# Edits to a minibinder against a penicillinase repressor

The target was a penicillinase repressor from Planctomycetia.

Target sequence: MGNQPGLSDAERDVLRVLWDGGPGTVREVRERLGGRGRAWAYTTVATLLQRLHAKGYAVPDATAVPHVYRAGVSREELLDRRLKDAAEELCDGRAAPLVLALVQGNKFSPEELARLRRMLAEAAERESEKKGRDGGKAPSA

Starting binder sequence: SYSDLTKAQLKDEILDASIDLIDKLEAMRRAQRAARENPGDEELEEVFRSARRKYERAYEILSALLEAELQATN

Predicted starting complex, target first:
Amino acid sequence: MGNQPGLSDAERDVLRVLWDGGPGTVREVRERLGGRGRAWAYTTVATLLQRLHAKGYAVPDATAVPHVYRAGVSREELLDRRLKDAAEELCDGRAAPLVLALVQGNKFSPEELARLRRMLAEAAERESEKKGRDGGKAPSA
Amino acid sequence: SYSDLTKAQLKDEILDASIDLIDKLEAMRRAQRAARENPGDEELEEVFRSARRKYERAYEILSALLEAELQATN
């Protein structure tokens, strides 16, 4: 059993709808996604909500008919989980301290912003140098 | 432009973009590892290049949001 990847882009879009708009039925979530330019079929949205539920990120209120889904984690809780998972898998983990500080501090100073940009650029350069030594192409970042 | 966002909306956008960046970085590194382990597999190379582009886009989005937050504090 390998590492479970993070949320798909589609799953994250659905979860974002629940965070921003609050609990909703499949129809209500679909309408909100449509307002964000995601014109997905009802069954697609239902499937995404079921996947989020299986992962613990969306929770149905089964006493409501139709079922009403709510976010099962906050943005901050999800970021924390992703930081912990990514740090264990990634060798250098340098992005994690800055992202965690965002969750805890709620704000970047001008110095922190400059540092974040520099760290991300340096991570991209190290990937390029590793790829160059292996004969691969330099990634941009 | 992010200039239309309230302060609370901007914070939420930064959190969302941070989560996205972490996920994209992890996906890119997984794809890179898979391509290294299977030299010459064009499908795996394309998966890696696609993941790298998504990571680069996520980086740009977070950078723009952080710039907007910096300007909003003035």

Every structure and every change in binding described here was predicted, not measured.

## 1. E69→Q

Here was the call for E69→Q, in the binder's second helix: predicted binding was flat. The glutamate had rested against target K107, whereas glutamine found no lasting partner. The binder shifted, bringing its S18 against target L102, so perhaps one contact offset the other. The starting design remained the parent sequence, the one on which edits were made.

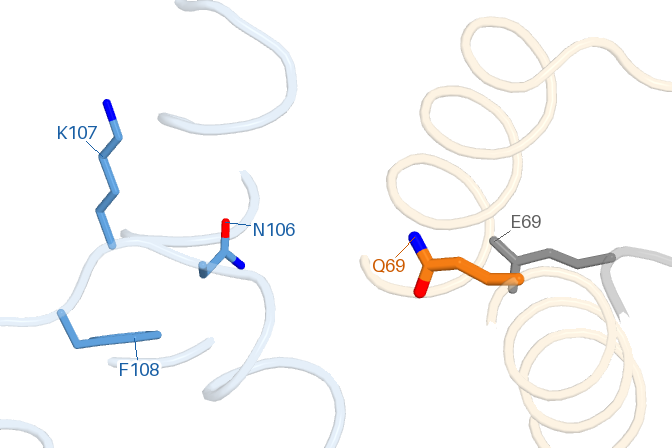
E69→Q near target N106, K107 and F108, with the old side chain gray, the new one orange and target residues blue. Throughout, dashed lines are the polar contacts of just the one model drawn; some don't hold up in repeat predictions, and the text doesn't count them.

## 2. E56→Y

Where E56→Y was made, also in the second helix, modelled affinity was preserved. Glutamate had only grazed target S140, and although the binder moved, the larger tyrosine settled against nothing on the target. The edit was not kept.

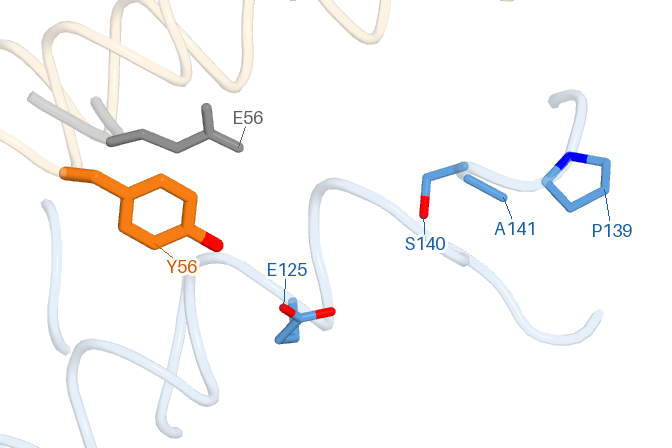
E56→Y with target E125, P139, S140 and A141.

## 3. S63→Y

Consider S63→Y, which worsened predicted binding. This second-helix serine had hydrogen-bonded to target R117 through its backbone, and with tyrosine the binder could not be placed reliably. Tyrosine has the same backbone, so crowding by its ring seemed the likelier cause. Serine stayed.

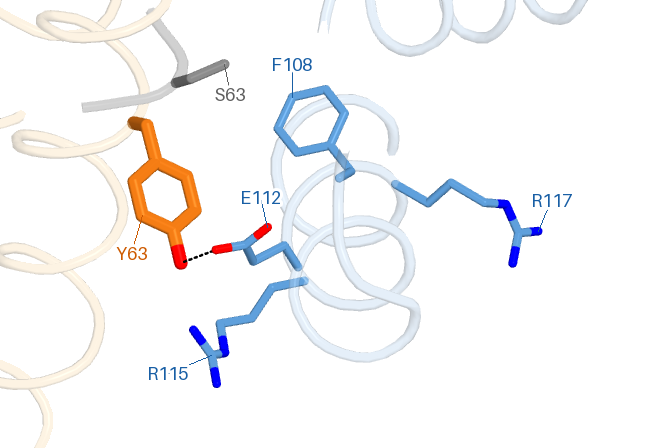
S63→Y among target F108, E112, R115 and R117.

## 4. D12→E

The call for D12→E, in the first helix, was that computed binding went down. Aspartate had lain against target R75 in a salt bridge, close to the target's acidic D20. Glutamate kept the charge but left the binding mode uncertain, possibly because its extra carbon misplaced that charge. The parent sequence stood.

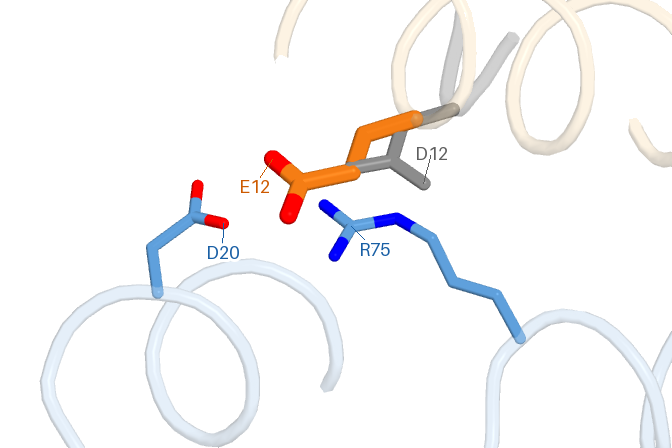
D12→E beside target D20 and R75.

## 5. I14→F

With I14→F in the first helix, expected affinity slipped. Isoleucine had made no consistent target contact, and the variant gave no dependable complex, so the contacts did not explain the loss. The edit was dropped.

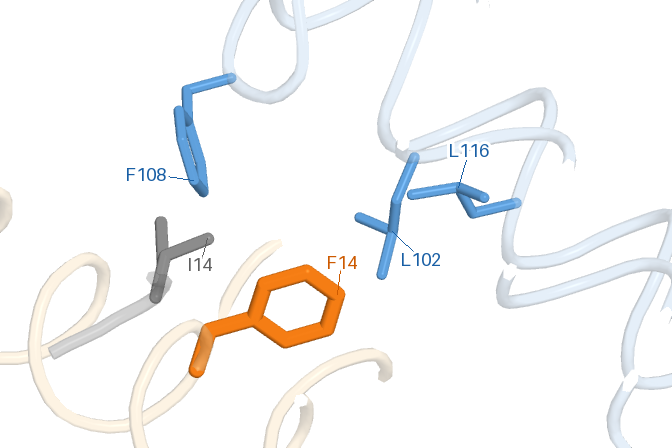
I14→F with target L102, F108 and L116.

## 6. E56→Q and L66→V

Take E56→Q with L66→V, a second-helix pair that weakened modelled binding. Binder E56 had merely brushed target S140, while L66 had nestled against target F108 and L113. The variant's placement was unclear. Valine is shorter than leucine and less comfortable in a helix, but this variant could not separate the two edits. Neither was kept.

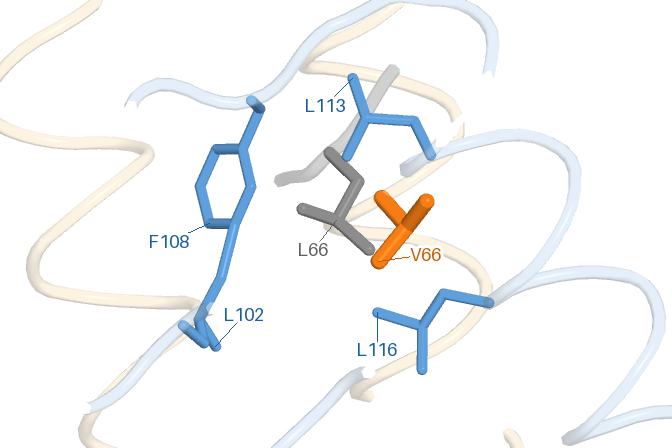
L66→V near target L102, F108, L113 and L116.

## 7. S18→V

For S18→V, the prediction was that binding fell. This small first-helix serine had sat against target L79. Valine might seem a natural partner for leucine, yet no convincing arrangement emerged, perhaps because its branched side chain needed more room. Serine was retained.

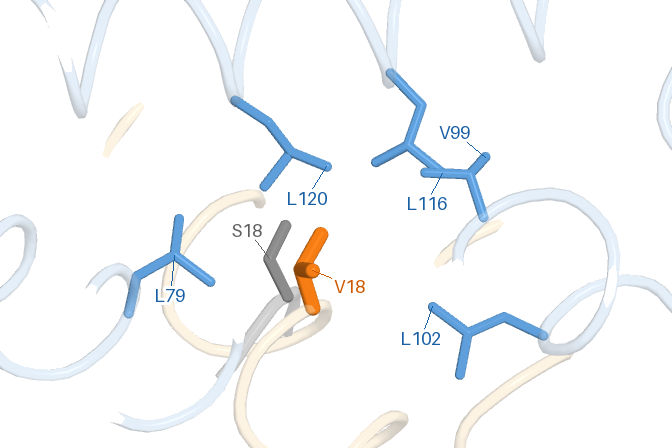
S18→V among target L79, V99, L102, L116 and L120.

## 8. R29→A

Where R29→A was made, predicted affinity climbed. The first-helix arginine had lain along target L90 and formed a salt bridge with target E127. Alanine gave up that bridge and only skimmed L90, and the binder repositioned. A small, helix-friendly residue may have allowed a better overall fit, worth more than the charge pair. This variant became the parent sequence.

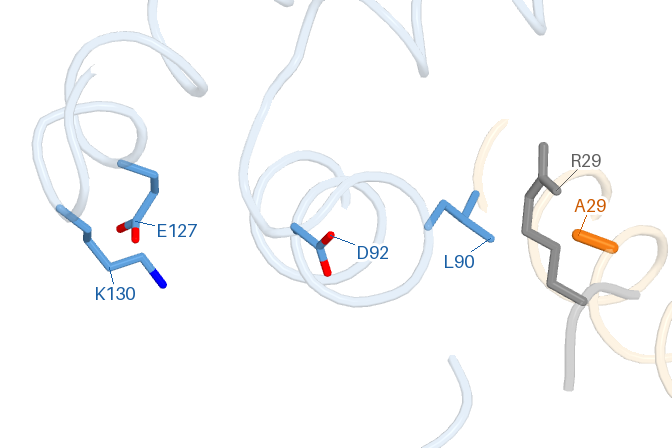
R29→A with target L90, D92, E127 and K130.

## 9. L15→F

Now consider L15→F, which greatly worsened computed binding. In the first helix, leucine had fitted against target R75 and E76; with phenylalanine, the binder had no well-defined seat. The ring was plausibly too bulky beside R75, the arginine that also paired with binder D12 and D16. Leucine stayed.

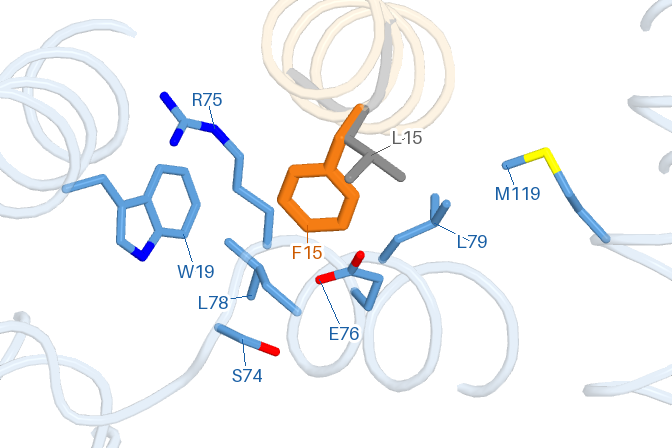
L15→F, with the variant laid onto the earlier design's pose, near target W19, R75, E76, L78 and L79.

## 10. L66→K

Here was the call for L66→K: predicted binding was up. In the repositioned parent sequence, leucine had made only glancing contact with target F108, E112 and R115. Lysine formed a salt bridge with E112, and the binder moved again, bringing its L25 against target L98. Either the charge pair or the new seating could have helped. The edit was carried forward.

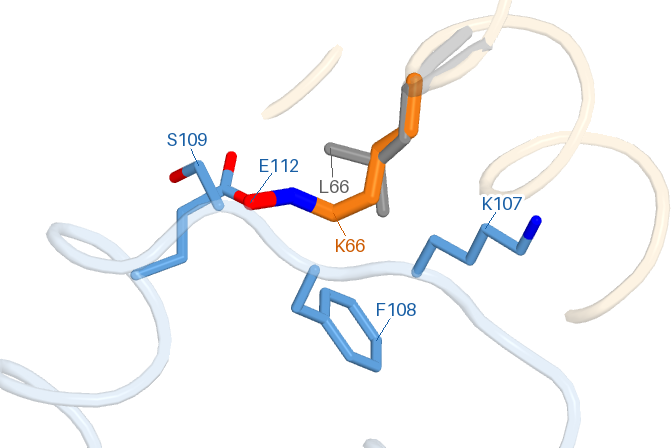
L66→K, with the old binder laid onto the new pose, beside target K107, F108, S109 and E112.

## 11. Y59→G and K66→L

When Y59→G and K66→L were made together, modelled affinity rose. The second-helix tyrosine had pressed against target G105 and N106 and hydrogen-bonded to their backbone; glycine scarcely reached target N106 and F108. The restored leucine traded the salt bridge for close contact with target F108, E112 and R115. Elsewhere, binder I14 met target M119, binder L62 met target L116, and binder Y55 hydrogen-bonded to target N106.

This new parent sequence differed from variant 8 only by Y59→G, which pointed to the glycine as useful. Removing the ring may have let the helices settle closer to the target.

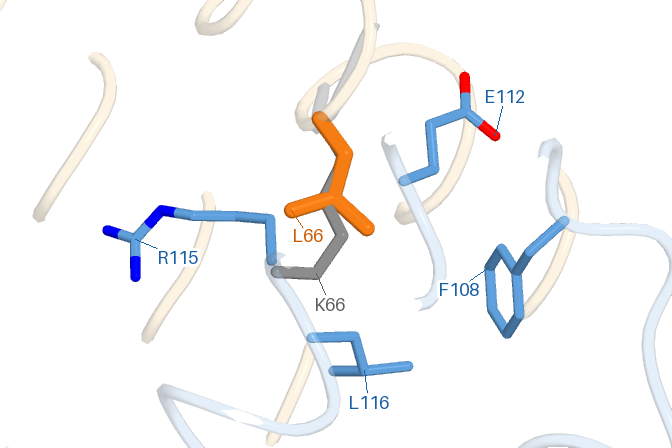
K66→L, with the old binder laid onto the new pose, among target F108, E112, R115 and L116.

## 12. E13→R and E69→Y

Consider E13→R with E69→Y, which sharply reduced expected binding. Each glutamate had held a salt bridge, binder E13 with target R16 and binder E69 now with target R115. The variant removed both acids, put a positive charge near R16, and had no trustworthy placement. Poorer charge matching was a likely cause, though neither edit could be blamed alone. Both were discarded.

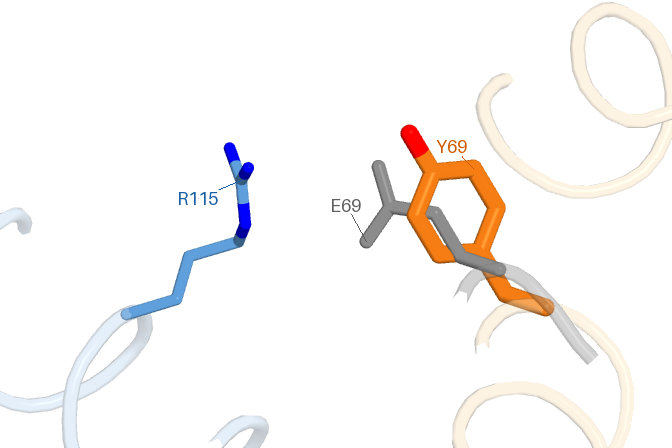
E69→Y beside target R115.

## 13. K7→R and L66→Q

The call for K7→R with L66→Q was that computed binding dropped. Position 7, early in the first helix, held no stable target contact with either residue. Glutamine at 66 only brushed target residues N106 to S109, giving up leucine's firmer fit. Binder I14, L62 and S63 lost their hold on target M119, L116 and F108, respectively, although binder L21 gained target F108 and binder D23 gained target R12. This suggested, without proving it, that glutamine was the costly edit. The parent sequence was unchanged.

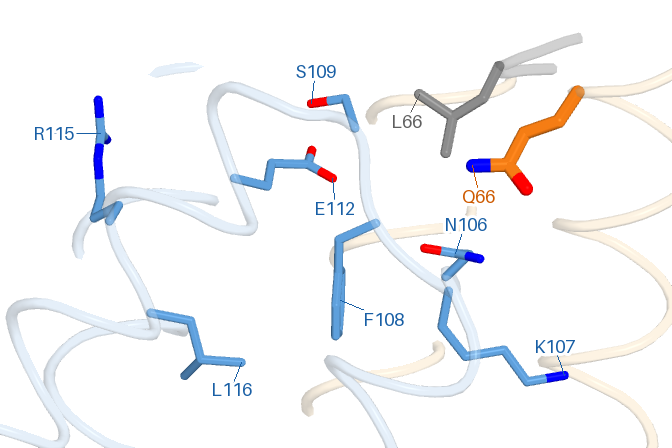
L66→Q with target N106 to S109, E112, R115 and L116.

## 14. D12→E and I22→M

Where D12→E and I22→M were made in the first helix, predicted affinity fell steeply. Aspartate had paired with target R75, and isoleucine had tucked against target R82 and L83; how the variant would sit was unresolved. D12→E had already hurt by itself in variant 4, so methionine's share remained unknown. Neither edit went forward.

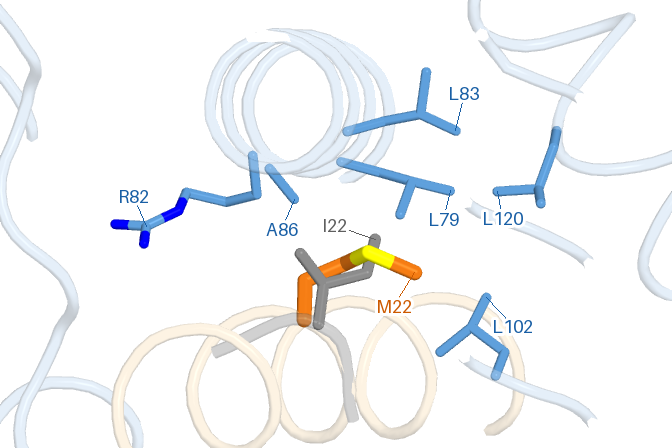
I22→M among target L79, R82, L83, A86 and L102.

## 15. D23→K

Take D23→K, which made modelled binding much worse. This first-helix aspartate had touched target G6, hydrogen-bonded to the backbone of target L7 and formed a salt bridge with target R82. Lysine kept only a faint contact with R82, which probably repelled it. Along the helix, binder E13 lost its bridge to target R16, binder D16 stopped resting against that arginine, and binder L15 slid from target E76 to W19 and L79. Aspartate stayed.

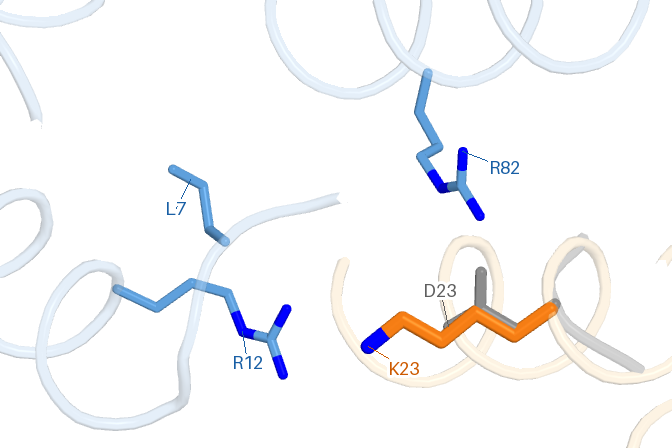
D23→K, with the old binder laid onto the new pose, near target L7, R12 and R82.

## 16. E56→Q

For E56→Q on its own, the call was that predicted binding went up. Glutamate and glutamine both just grazed target N106, so the contacts offered no explanation. The result did cast suspicion on L66→V in variant 6, although that pair had a different parent sequence. Glutamine was carried forward.

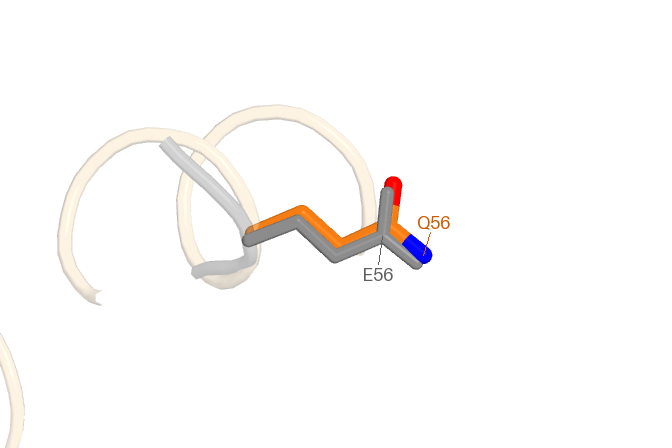
E56→Q, with no target residue close enough to be drawn.

## 17. E26→N

With E26→N in the first helix, expected affinity slipped. Glutamate had formed a salt bridge with target R82 while lying against the like-charged target E89. Asparagine leaned on target E89 and L90 but lost the bridge, which apparently mattered more than any relief from repulsion. The edit was not kept.

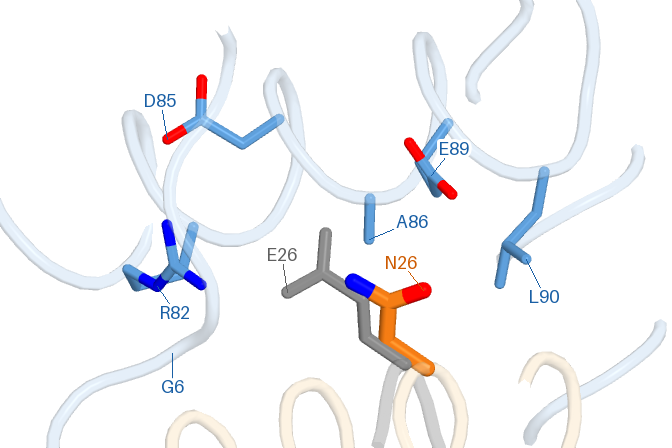
E26→N among target R82, D85, A86, E89 and L90.

## What the predictions favored

The best design was variant 16, which carried R29→A, E56→Q and Y59→G. It was predicted to bind far better than the start, with a confidently modelled interface.

Its sequence: SYSDLTKAQLKDEILDASIDLIDKLEAMARAQRAARENPGDEELEEVFRSARRKYQRAGEILSALLEAELQATN

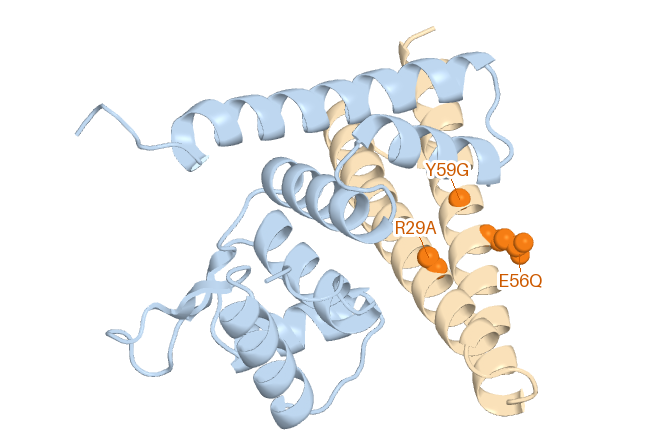
The whole final complex, with the target pale blue, the binder pale orange and side chains that differ from the start as orange spheres.

So what did this target want? The predictions favored an acidic first helix facing the target's arginines: binder D12 with R75, E13 with R16, D16 with both, D20 with R12, and D23 and E26 with R82. Beside these, they favored aliphatic side chains, with binder L15, I19, I22 and L25 covering target residues from R75 to L90, along with L102.

On the second helix, binder L62 and L66 shared target F108, Y55 hydrogen-bonded to target L102 and N106, and E69 paired with target R115. Lysine also served at 66, outdoing leucine while Y59 was present. Small residues were preferred at binder positions 29 and 59, even at the cost of existing contacts, and glutamine at 56.

The predictions argued against larger binder side chains at 14, 15, 18 and 63, at least those tried. They also favored leaving the acids intact: not lengthening D12, not neutralizing E26 and, especially, not reversing the charge of D23.